Reviewing an antibody against an S4 domain protein from Eubacteriales

The target is an S4 domain protein from Eubacteriales; S4 domains are small folds best known for binding RNA. Every structure and every binding effect described here is computed, and none has been measured.

Target sequence: MKEVKRVFIDTDFIKLDNLLKLGGIVQTGGQAKVMIQNGEVTLNGYTCEMRNKKIKNGDKVETPNHIIEVYYK

Starting design, heavy-chain variable domain then light-chain variable domain: VH: EVQLVESGGGLVQPGGSLRLSCSASGFTFSKHAMHWVRQVPGKGLVWISFTSNIGSNKAYADSVRGRFIISRDNAKNTLYLEMNNLRGEDTAVYYCARKVHNLDDWGQGTLVTVSS VL: DIQLTQSPDSLAVSLGERATINCKSSQSDEDGDDDDKPLNWYQQRPGQPPRLLIHWVSNRASGVPDRFSGSGFGTDFTLTITSLQAEDVAIYYCQQGYKSIRTFGQGTKLEIK

The predicted pose of the binder on its target:
Amino acid sequence: MKEVKRVFIDTDFIKLDNLLKLGGIVQTGGQAKVMIQNGEVTLNGYTCEMRNKKIKNGDKVETPNHIIEVYYK
Amino acid sequence: EVQLVESGGGLVQPGGSLRLSCSASGFTFSKHAMHWVRQVPGKGLVWISFTSNIGSNKAYADSVRGRFIISRDNAKNTLYLEMNNLRGEDTAVYYCARKVHNLDDWGQGTLVTVSS
Amino acid sequence: DIQLTQSPDSLAVSLGERATINCKSSQSDEDGDDDDKPLNWYQQRPGQPPRLLIHWVSNRASGVPDRFSGSGFGTDFTLTITSLQAEDVAIYYCQQGYKSIRTFGQGTKLEIK
Repeated sequence: MKEVKRVFIDTDFIKLDNLLKLGGIVQTGGQAKVMIQNGEVTLNGYTCEMRNKKIKNGDKVETPNHIIEVYYK
Repeated sequence: EVQLVESGGGLVQPGGSLRLSCSASGFTFSKHAMHWVRQVPGKGLVWISFTSNIGSNKAYADSVRGRFIISRDNAKNTLYLEMNNLRGEDTAVYYCARKVHNLDDWGQGTLVTVSS
Repeated sequence: DIQLTQSPDSLAVSLGERATINCKSSQSDEDGDDDDKPLNWYQQRPGQPPRLLIHWVSNRASGVPDRFSGSGFGTDFTLTITSLQAEDVAIYYCQQGYKSIRTFGQGTKLEIK
């Protein structure tokens, strides 16, 4: 069972690697890079390997142990 | 030196099963996503499947979904492809490939022939 | 799904001359996401496995000579080989990944004229 985390942003988007840091999934950009670029992250059900992918309001990002739901403040 | 060595190919009848292995060395296997790509002799490259570096996420081409199972054993530095309900169109050389920037490192391939 | 169409299917180029291979990506659009589709190029010499040449449109892979270059944007991409050498005889494939799918072009055979 994956822990659900809700992340609120006040911009049009957040980059995927920054989202993983902001959500506490990883501590560093390097950790985010390995996780993303090696296929451990999905965006709305599809594998996303792009660390600079723009994540927007209503997007659902899934990692091995977490689900991150993104909302506008 | 990165090395990927496929094995387990051979002749099999339609409807049969076969398990391919890809032995990896020269890098930290558990840090890299791995892929299978096949090539019918004389034809182009066709992507088949991938597994993420710890194996938590997998994807398959439509032509093999439900019949092929990708897996990995990070303790043995080995990637697998279990192929079930094989068909004539599955005849190809099967390559394993390591993800770095994309499919940077490839094995030599192993031939699978599906024939009556 | 993404479809990649290469042109030409084959070409013959004299040693030392320039070869140009094109790849056109179809646009698969359920949600209008048409950017960040990294386009890659592979070389397959006779009897050998494929070799990554170019990733992310224009970045040469390790050990690839600088006579190989990639360019493009949108749906149109180009692999250019300047000063063609005998060892460049190969089939060249473009490749693009999107969501959970990876797709190769049909290949372009390059020969010495």

Residues are numbered sequentially along each chain as shown, not by an antibody scheme.

The starting design is an antibody variable fragment whose two chains share one patch of the target. The heavy chain covers target Asn38, Gly39 and Glu40, mostly through its second CDR loop: heavy-chain Asn53 and Ile54 lie against Glu40, Ser52 and Ser56 hydrogen-bond to it, and Asn57 reaches Gly39 and Thr47. The light chain covers target residues 46 to 50. Its Lys99 rests on Tyr46, Ser100 hydrogen-bonds to the backbone of Thr47, Arg102 forms a salt bridge with Glu49, and Asp36 and Trp56 touch Met50. Charge matters on this surface, because acidic Glu40 and Glu49 sit close to a group of lysines at 15, 53, 54 and 56.

The first variant combines heavy-chain Asn53→Leu with light-chain Gly32→Thr. Asn53, in the second heavy-chain CDR, lies against target Asn38 and Glu40 and makes backbone hydrogen bonds to both. Gly32, in the first light-chain CDR, has no steady contact. The pair is predicted to bind more tightly than the starting design and becomes the baseline. Leu53 still covers Asn38 and Glu40 and keeps the backbone bond to Glu40, though not the one to Asn38. Thr32 now touches Met50, and the nearby light-chain Asp29 and Asp31 engage Lys53 and Lys54. A likely reason is the extra nonpolar surface of leucine, but the two replacements cannot be separated.

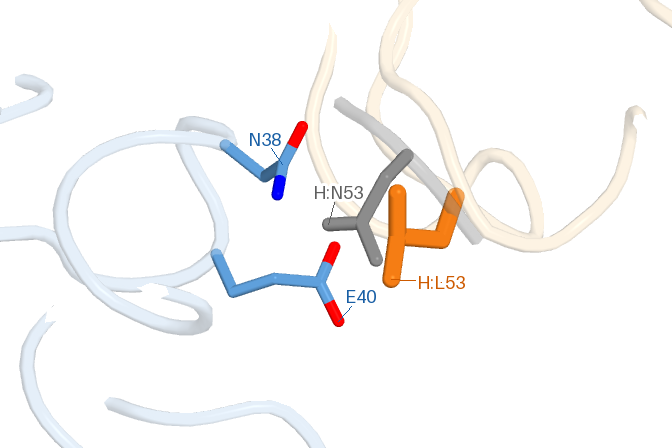
Heavy-chain Asn53→Leu beside target Asn38 and Glu40, with the old side chain in gray, the new one in orange and the target in blue. These views use one predicted model apiece and draw its polar contacts as dashes; the text follows the consensus of the predictions, so the two can differ.

Next come two light-chain replacements, Asp31→Ile and Ser100→Phe. In the baseline, Asp31 contacts Lys53, pairs backbone to backbone with Lys54 and forms a salt bridge with Lys56. Ser100, in the third CDR, hydrogen-bonds to Thr47 through both its backbone and its side chain. The predicted effect is negative, and the baseline stands. Ile31 loses all steady contact, while Phe100 spreads over Gln37, Asn38, Gly39, Thr47 and Glu49. An uncharged isoleucine cannot pair with lysines, which probably contributes; how much of the loss belongs to Phe100 is unclear.

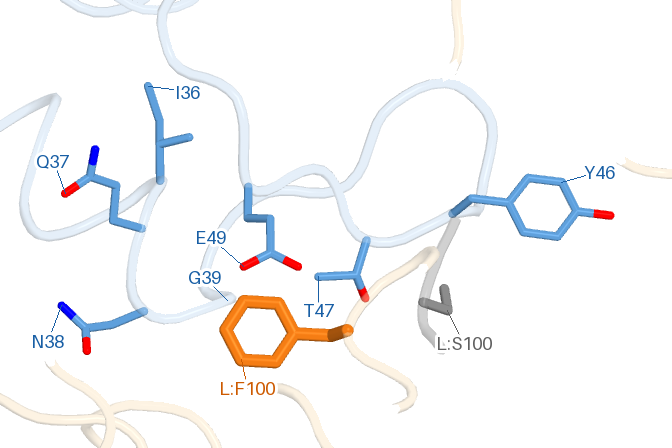
Light-chain Ser100→Phe with target Ile36, Gln37, Asn38, Gly39, Tyr46, Thr47 and Glu49.

Heavy-chain Ile54→Ala and light-chain Arg102→Tyr are tried together. Ile54 has no steady contact in the baseline, whereas Arg102 holds its salt bridge with target Glu49. This variant is predicted to bind more tightly and becomes the new baseline. Ala54 only grazes Glu40. Tyr102 both hydrogen-bonds to Glu49 and lies against it, and heavy-chain Lys99 now forms a salt bridge with the same glutamate. The light-chain Asp29 and Asp31 contacts with Lys53 and Lys54 disappear. Tyrosine's mix of polar group and aromatic surface may suit Glu49, though the alanine could also share in the gain.

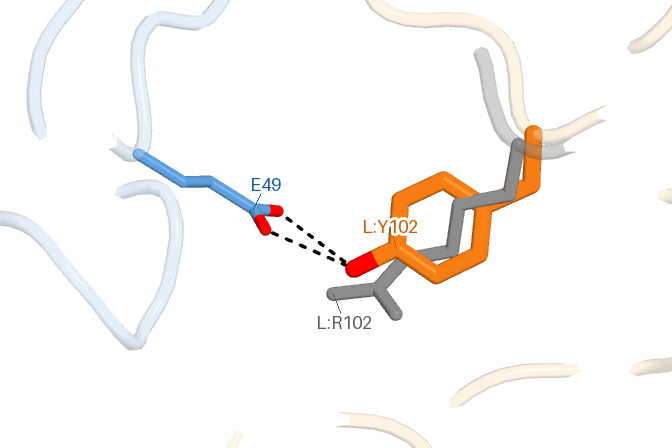
Light-chain Arg102→Tyr at target Glu49.

Heavy-chain Lys58→Thr changes a residue at the far end of the second CDR that has no steady contact with the target. The variant is predicted to bind about as well as the baseline, which is kept. Thr58 makes no steady contact either, so a neutral result is unsurprising.

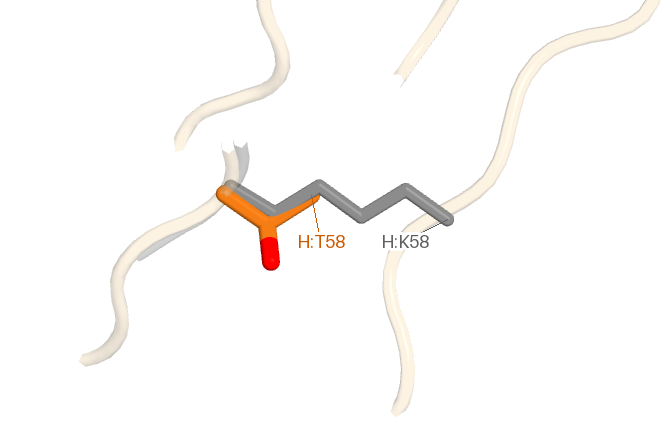
Heavy-chain Lys58→Thr, with no target residue close enough to be drawn.

Another pair joins heavy-chain His32→Leu to light-chain Tyr102→Met. His32, in the first heavy-chain CDR, only brushes target Asn38; Tyr102 hydrogen-bonds to Glu49 and lies against it. The predicted effect is strongly negative, and the baseline is unchanged. The model gives no trustworthy placement for this variant, so its new contacts cannot be read. Methionine lacks tyrosine's hydroxyl and aromatic ring, a plausible part of the loss, but His32→Leu may matter as well.

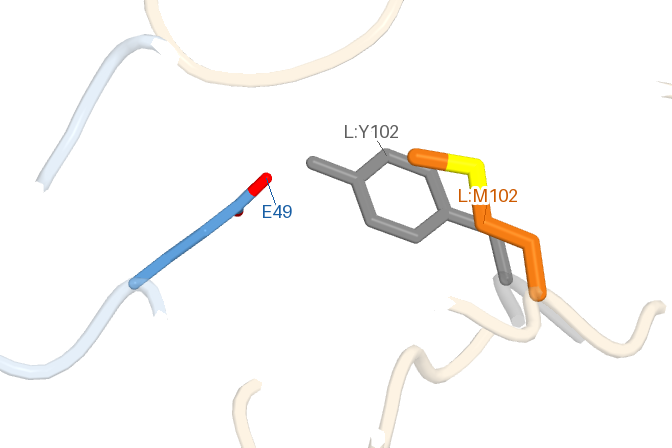
Light-chain Tyr102→Met near target Glu49.

Heavy-chain Leu53→Glu stands alone. Leu53 covers target Asn38 and Glu40 and makes a backbone hydrogen bond to Glu40. With glutamate there, the design is predicted to bind far more weakly, and the baseline stays. Glu53 gains a hydrogen bond to Asn38 and keeps the backbone bond to Glu40, but the whole binder shifts: heavy-chain Ala33 lets go of Asn38 and Phe50 leaves Gly39, even as light-chain Asp29 and Asp31 regain lysine contacts. The probable cause is repulsion between two negative charges, Glu53 and the target's Glu40.

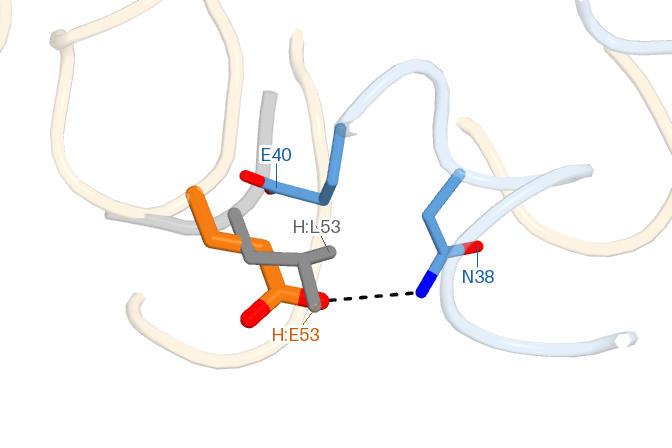
Heavy-chain Leu53→Glu facing target Asn38 and Glu40.

Heavy-chain Ser56→Asn is paired with light-chain Lys99→Val. Ser56 makes slight contact with target Glu40 and Pro64, and Lys99 rests on Tyr46. A large loss of binding is predicted, so the baseline carries on. Asn56 touches the same two residues just as lightly. Val99 gives up Tyr46 and merely skims Thr47, while the side chain of light-chain Ser100 loses its hydrogen bonds to Thr47 and heavy-chain Ala33 loses its backbone bond to Asn38. Light-chain Asp31 gains contacts with Lys53, Lys54 and Lys56, evidently without making up the difference. Valine is shorter than lysine and may not reach Tyr46, but the pair leaves the blame unassigned.

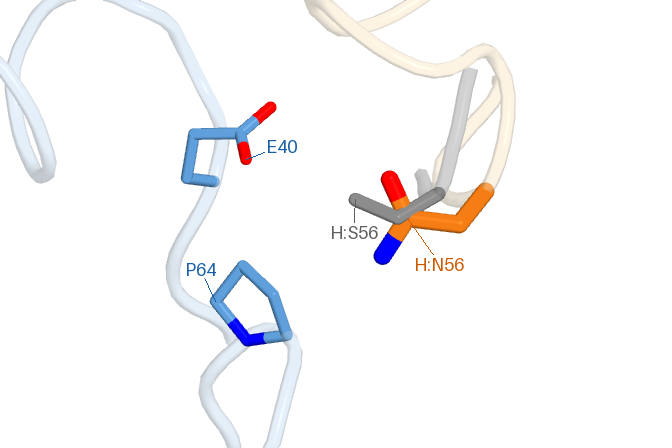
Heavy-chain Ser56→Asn near target Glu40 and Pro64.

Heavy-chain Ala33→Thr alters a small residue in the first CDR that lies against target Asn38 and makes a backbone hydrogen bond to it. This single replacement is predicted to bind far more weakly, leaving the baseline in place. Thr33 does form a side-chain hydrogen bond to the backbone of Asn38, but the binder shifts. Phe50 leaves Gly39, Ser52 loses its hydrogen bond to Glu40, and Leu53 no longer covers Asn38. The added bulk of threonine probably crowds this close contact.

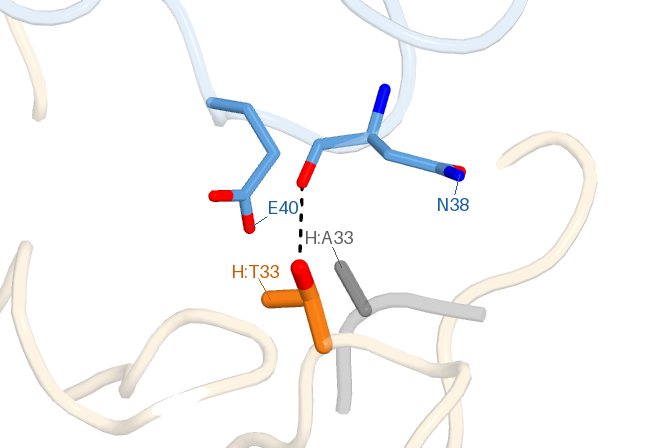
Heavy-chain Ala33→Thr with target Asn38 and Glu40.

Heavy-chain Ala33→Leu and Ser56→Leu follow as a pair. Ala33 has the contacts with Asn38 just described, and Ser56 grazes Glu40 and Pro64. Again the predicted effect is strongly negative, and the baseline holds. No reliable placement emerges, so contacts offer no explanation. Leucine is larger still than threonine, so crowding at position 33 is a reasonable suspicion, with Leu56 a possible contributor.

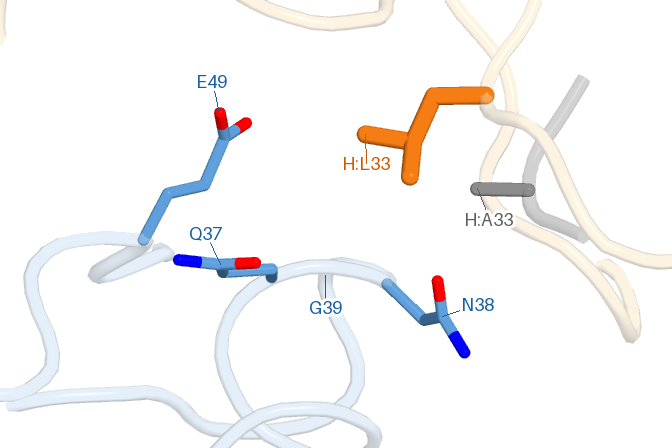
Heavy-chain Ala33→Leu with target Gln37, Asn38, Gly39 and Glu49.

Light-chain Ser100→Arg tests the third CDR by itself. In the baseline, the Ser100 side chain hydrogen-bonds to both the backbone and the side chain of target Thr47. The variant is predicted to bind much more weakly and is not carried forward. Arg100 finds no steady contact, and heavy-chain Lys99 loses its salt bridge with Glu49. Arginine is probably too large to take the place of a small serine here.

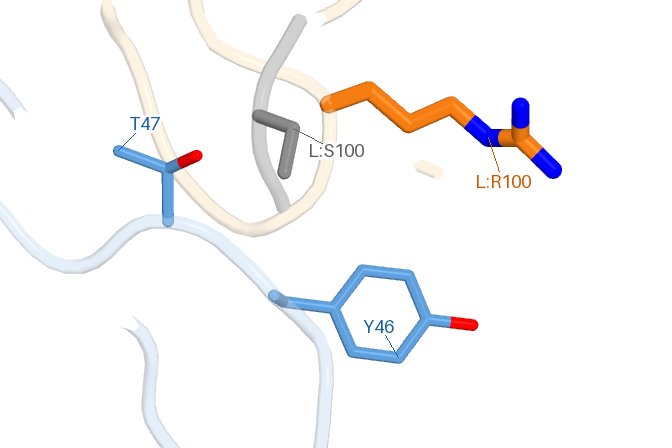
Light-chain Ser100→Arg with target Tyr46 and Thr47.

Two light-chain replacements, Asp35→Ser and Tyr102→Arg, come next. Asp35, in the first CDR, forms a salt bridge with target Lys53; Tyr102 hydrogen-bonds to Glu49 and lies against it. Together they are predicted to bind far more weakly, and the baseline remains. Ser35 touches nothing steadily. Arg102 forms a salt bridge with Glu49, but the one from heavy-chain Lys99 is lost. Asp29 and Asp31 pick up contact with Lys53. Neutral serine cannot replace aspartate's charge pairing, which may explain part of the result.

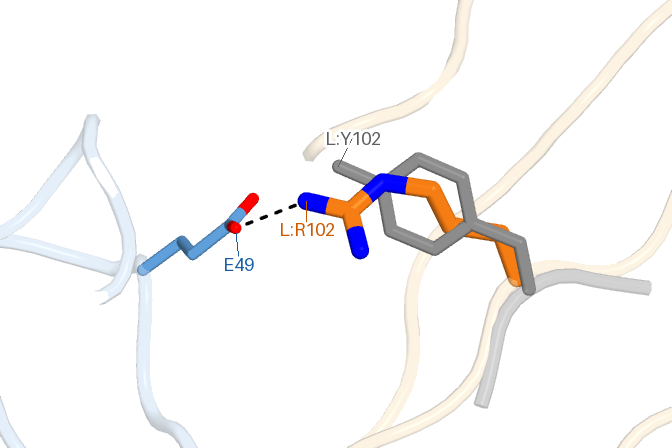
Light-chain Tyr102→Arg at target Glu49.

Light-chain Asp36→Ser and Lys99→Glu are also made together. Asp36 brushes target Met50, and Lys99 rests on Tyr46. The predicted effect is negative, and the baseline does not change. Ser36 has no steady contact, yet Glu99 still covers Tyr46, and light-chain Asp31 and Asp33 gain salt bridges with Lys56 and Lys15. These contacts do not explain the loss.

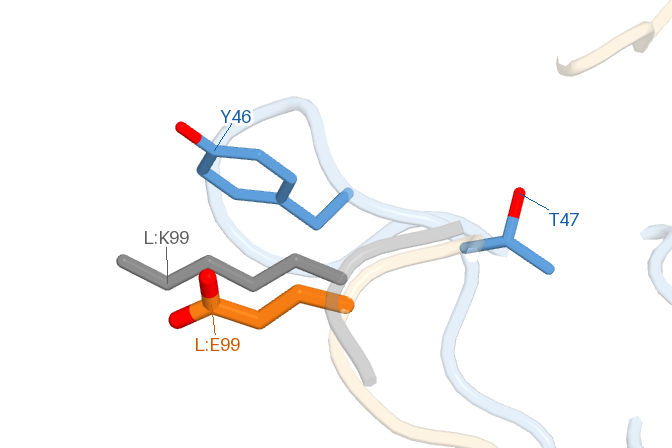
Light-chain Lys99→Glu beside target Tyr46 and Thr47.

Heavy-chain Leu53→Asn and light-chain Tyr102→Arg put the starting residues back at two positions. Leu53 covers Asn38 and Glu40, with a backbone bond to Glu40, and Tyr102 engages Glu49. The combination is predicted to bind far more weakly than the baseline, which stays. Asn53 keeps only its packing against Glu40. Arg102 has its salt bridge with Glu49, while that of heavy-chain Lys99 vanishes. Asparagine offers less nonpolar surface than leucine, a likely factor, though the arginine changes at the same time.

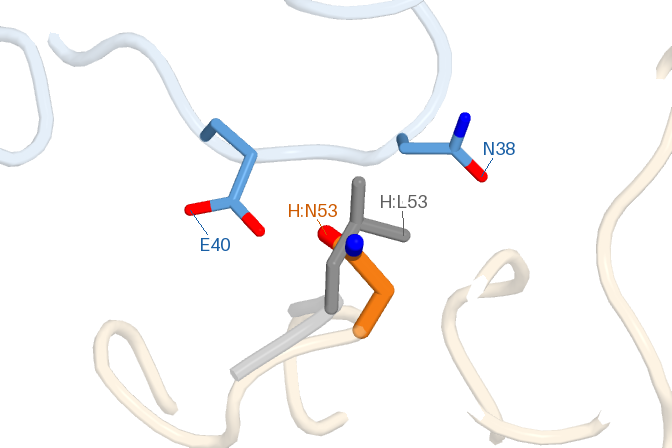
Heavy-chain Leu53→Asn with target Asn38 and Glu40.

Light-chain Ile101→Pro is combined with Tyr102→Arg. Ile101 has no steady contact; Tyr102 has its usual hold on Glu49. This pair is predicted to bind more weakly, and the baseline is retained. Pro101 also touches nothing, and Arg102 forms the salt bridge with Glu49. Nearby, Lys99 leaves Tyr46 and the Ser100 side chain loses its hydrogen bonds to Thr47, while Asp29 and Asp31 gain lysine contacts. Trading an aromatic ring for a charge may cost something, but proline's share is unknown.

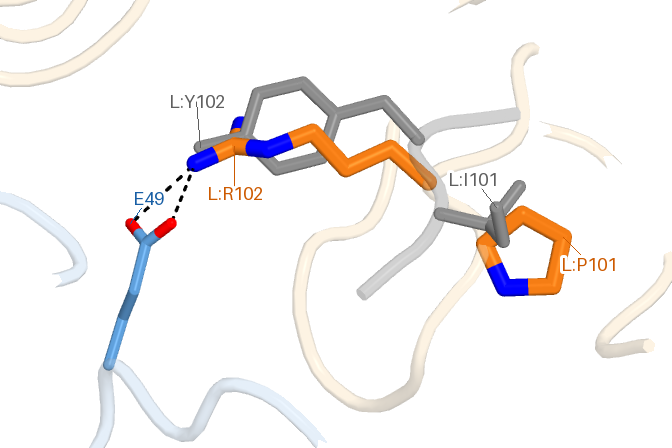
Light-chain Ile101→Pro and Tyr102→Arg near target Glu49.

Light-chain Asp35→Arg and Lys99→Phe form the next variant. Asp35 has its salt bridge with target Lys53, and Lys99 covers Tyr46. The prediction is weaker binding, so the baseline persists. Phe99 still covers Tyr46, and Asp29 takes up a salt bridge with Lys53, but Arg35 lies close to Lys15. Placing positive charge near positive charge is the likeliest problem, though Phe99 is not cleared.

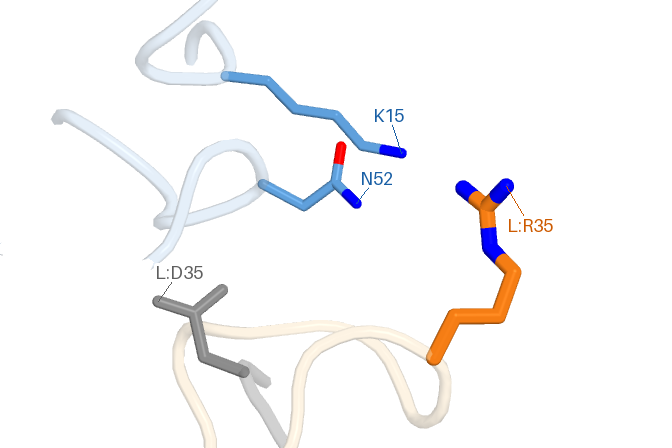
Light-chain Asp35→Arg with target Lys15 and Asn52, the old binder laid onto the new pose.

Light-chain Ser100→Met returns to the serine whose side chain hydrogen-bonds to target Thr47. By itself, this replacement is predicted to bind far more weakly, and the baseline stays. Met100 lies against Thr47 and Glu49, but the side-chain hydrogen bonds are gone, as is the one from heavy-chain Asn57 to Thr47. Nonpolar methionine cannot restore that polar pairing, which probably accounts for much of the loss.

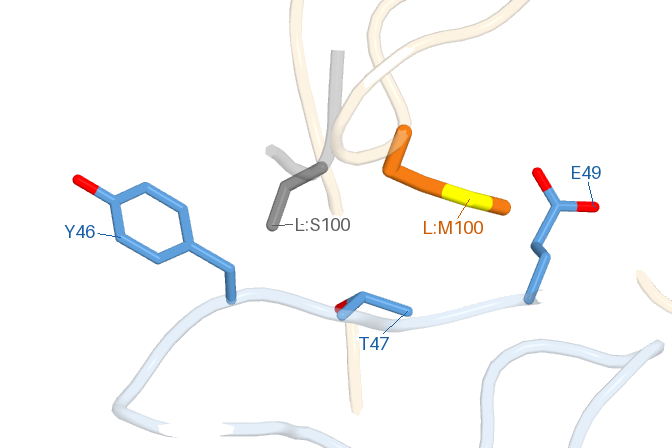
Light-chain Ser100→Met with target Tyr46, Thr47 and Glu49.

Heavy-chain Asn102→Gly changes a residue in the third CDR that has no steady contact with the target. The predicted effect is positive, and this variant becomes the baseline. Gly102 makes no contact of its own. The new contacts appear on the light chain, where Asp31 pairs with Lys54 and Lys56 and Thr32 touches Met50. How a heavy-chain glycine would bring this about is not evident from the contacts.

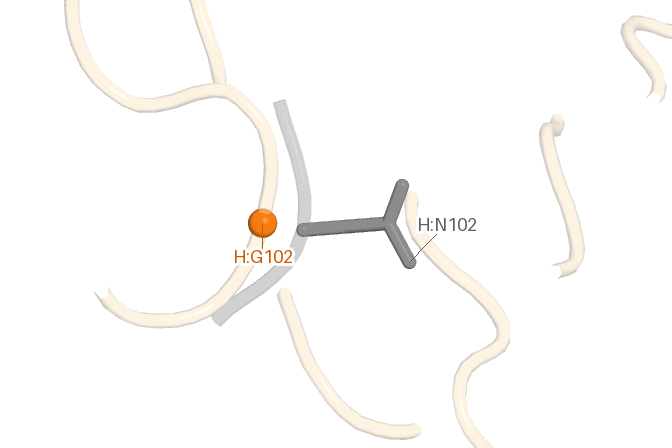
Heavy-chain Asn102→Gly, with no target residue close enough to be drawn.

That last variant is the best design overall, and it is predicted to bind far more tightly than the starting one. It carries heavy-chain Asn53→Leu, Ile54→Ala and Asn102→Gly, and light-chain Gly32→Thr and Arg102→Tyr.

Final design, heavy chain then light chain: VH: EVQLVESGGGLVQPGGSLRLSCSASGFTFSKHAMHWVRQVPGKGLVWISFTSLAGSNKAYADSVRGRFIISRDNAKNTLYLEMNNLRGEDTAVYYCARKVHGLDDWGQGTLVTVSS VL: DIQLTQSPDSLAVSLGERATINCKSSQSDEDTDDDDKPLNWYQQRPGQPPRLLIHWVSNRASGVPDRFSGSGFGTDFTLTITSLQAEDVAIYYCQQGYKSIYTFGQGTKLEIK

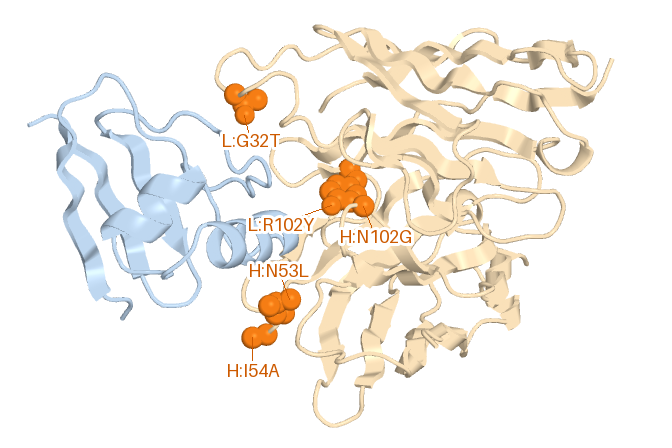
The whole final complex, with the target in pale blue, the binder in pale orange and the side chains that differ from the start as orange spheres.

For this target, the predictions favor a binder that matches each part of the patch. Against target Asn38, they favor a small residue at heavy-chain 33: threonine alone is heavily penalized, and leucine fares as badly in a pair. Beside Glu40, they favor a nonpolar leucine at heavy-chain 53 and clearly disfavor a negative charge. At Thr47, they favor a small, hydrogen-bonding serine at light-chain 100, since arginine and methionine each cause a large loss alone. At Glu49, they lean toward tyrosine at light-chain 102 over arginine or methionine, although that position is never changed by itself. Facing the lysines, they favor keeping the acidic first light-chain CDR, especially Asp31 and Asp35, and avoiding positive charge there; this too rests on paired replacements. Lysine at light-chain 99 is the safest choice over Tyr46, but no variant isolates it. Finally, residues without contacts deserve attention: heavy-chain Lys58→Thr changes little, while Asn102→Gly is predicted to help for reasons that remain open.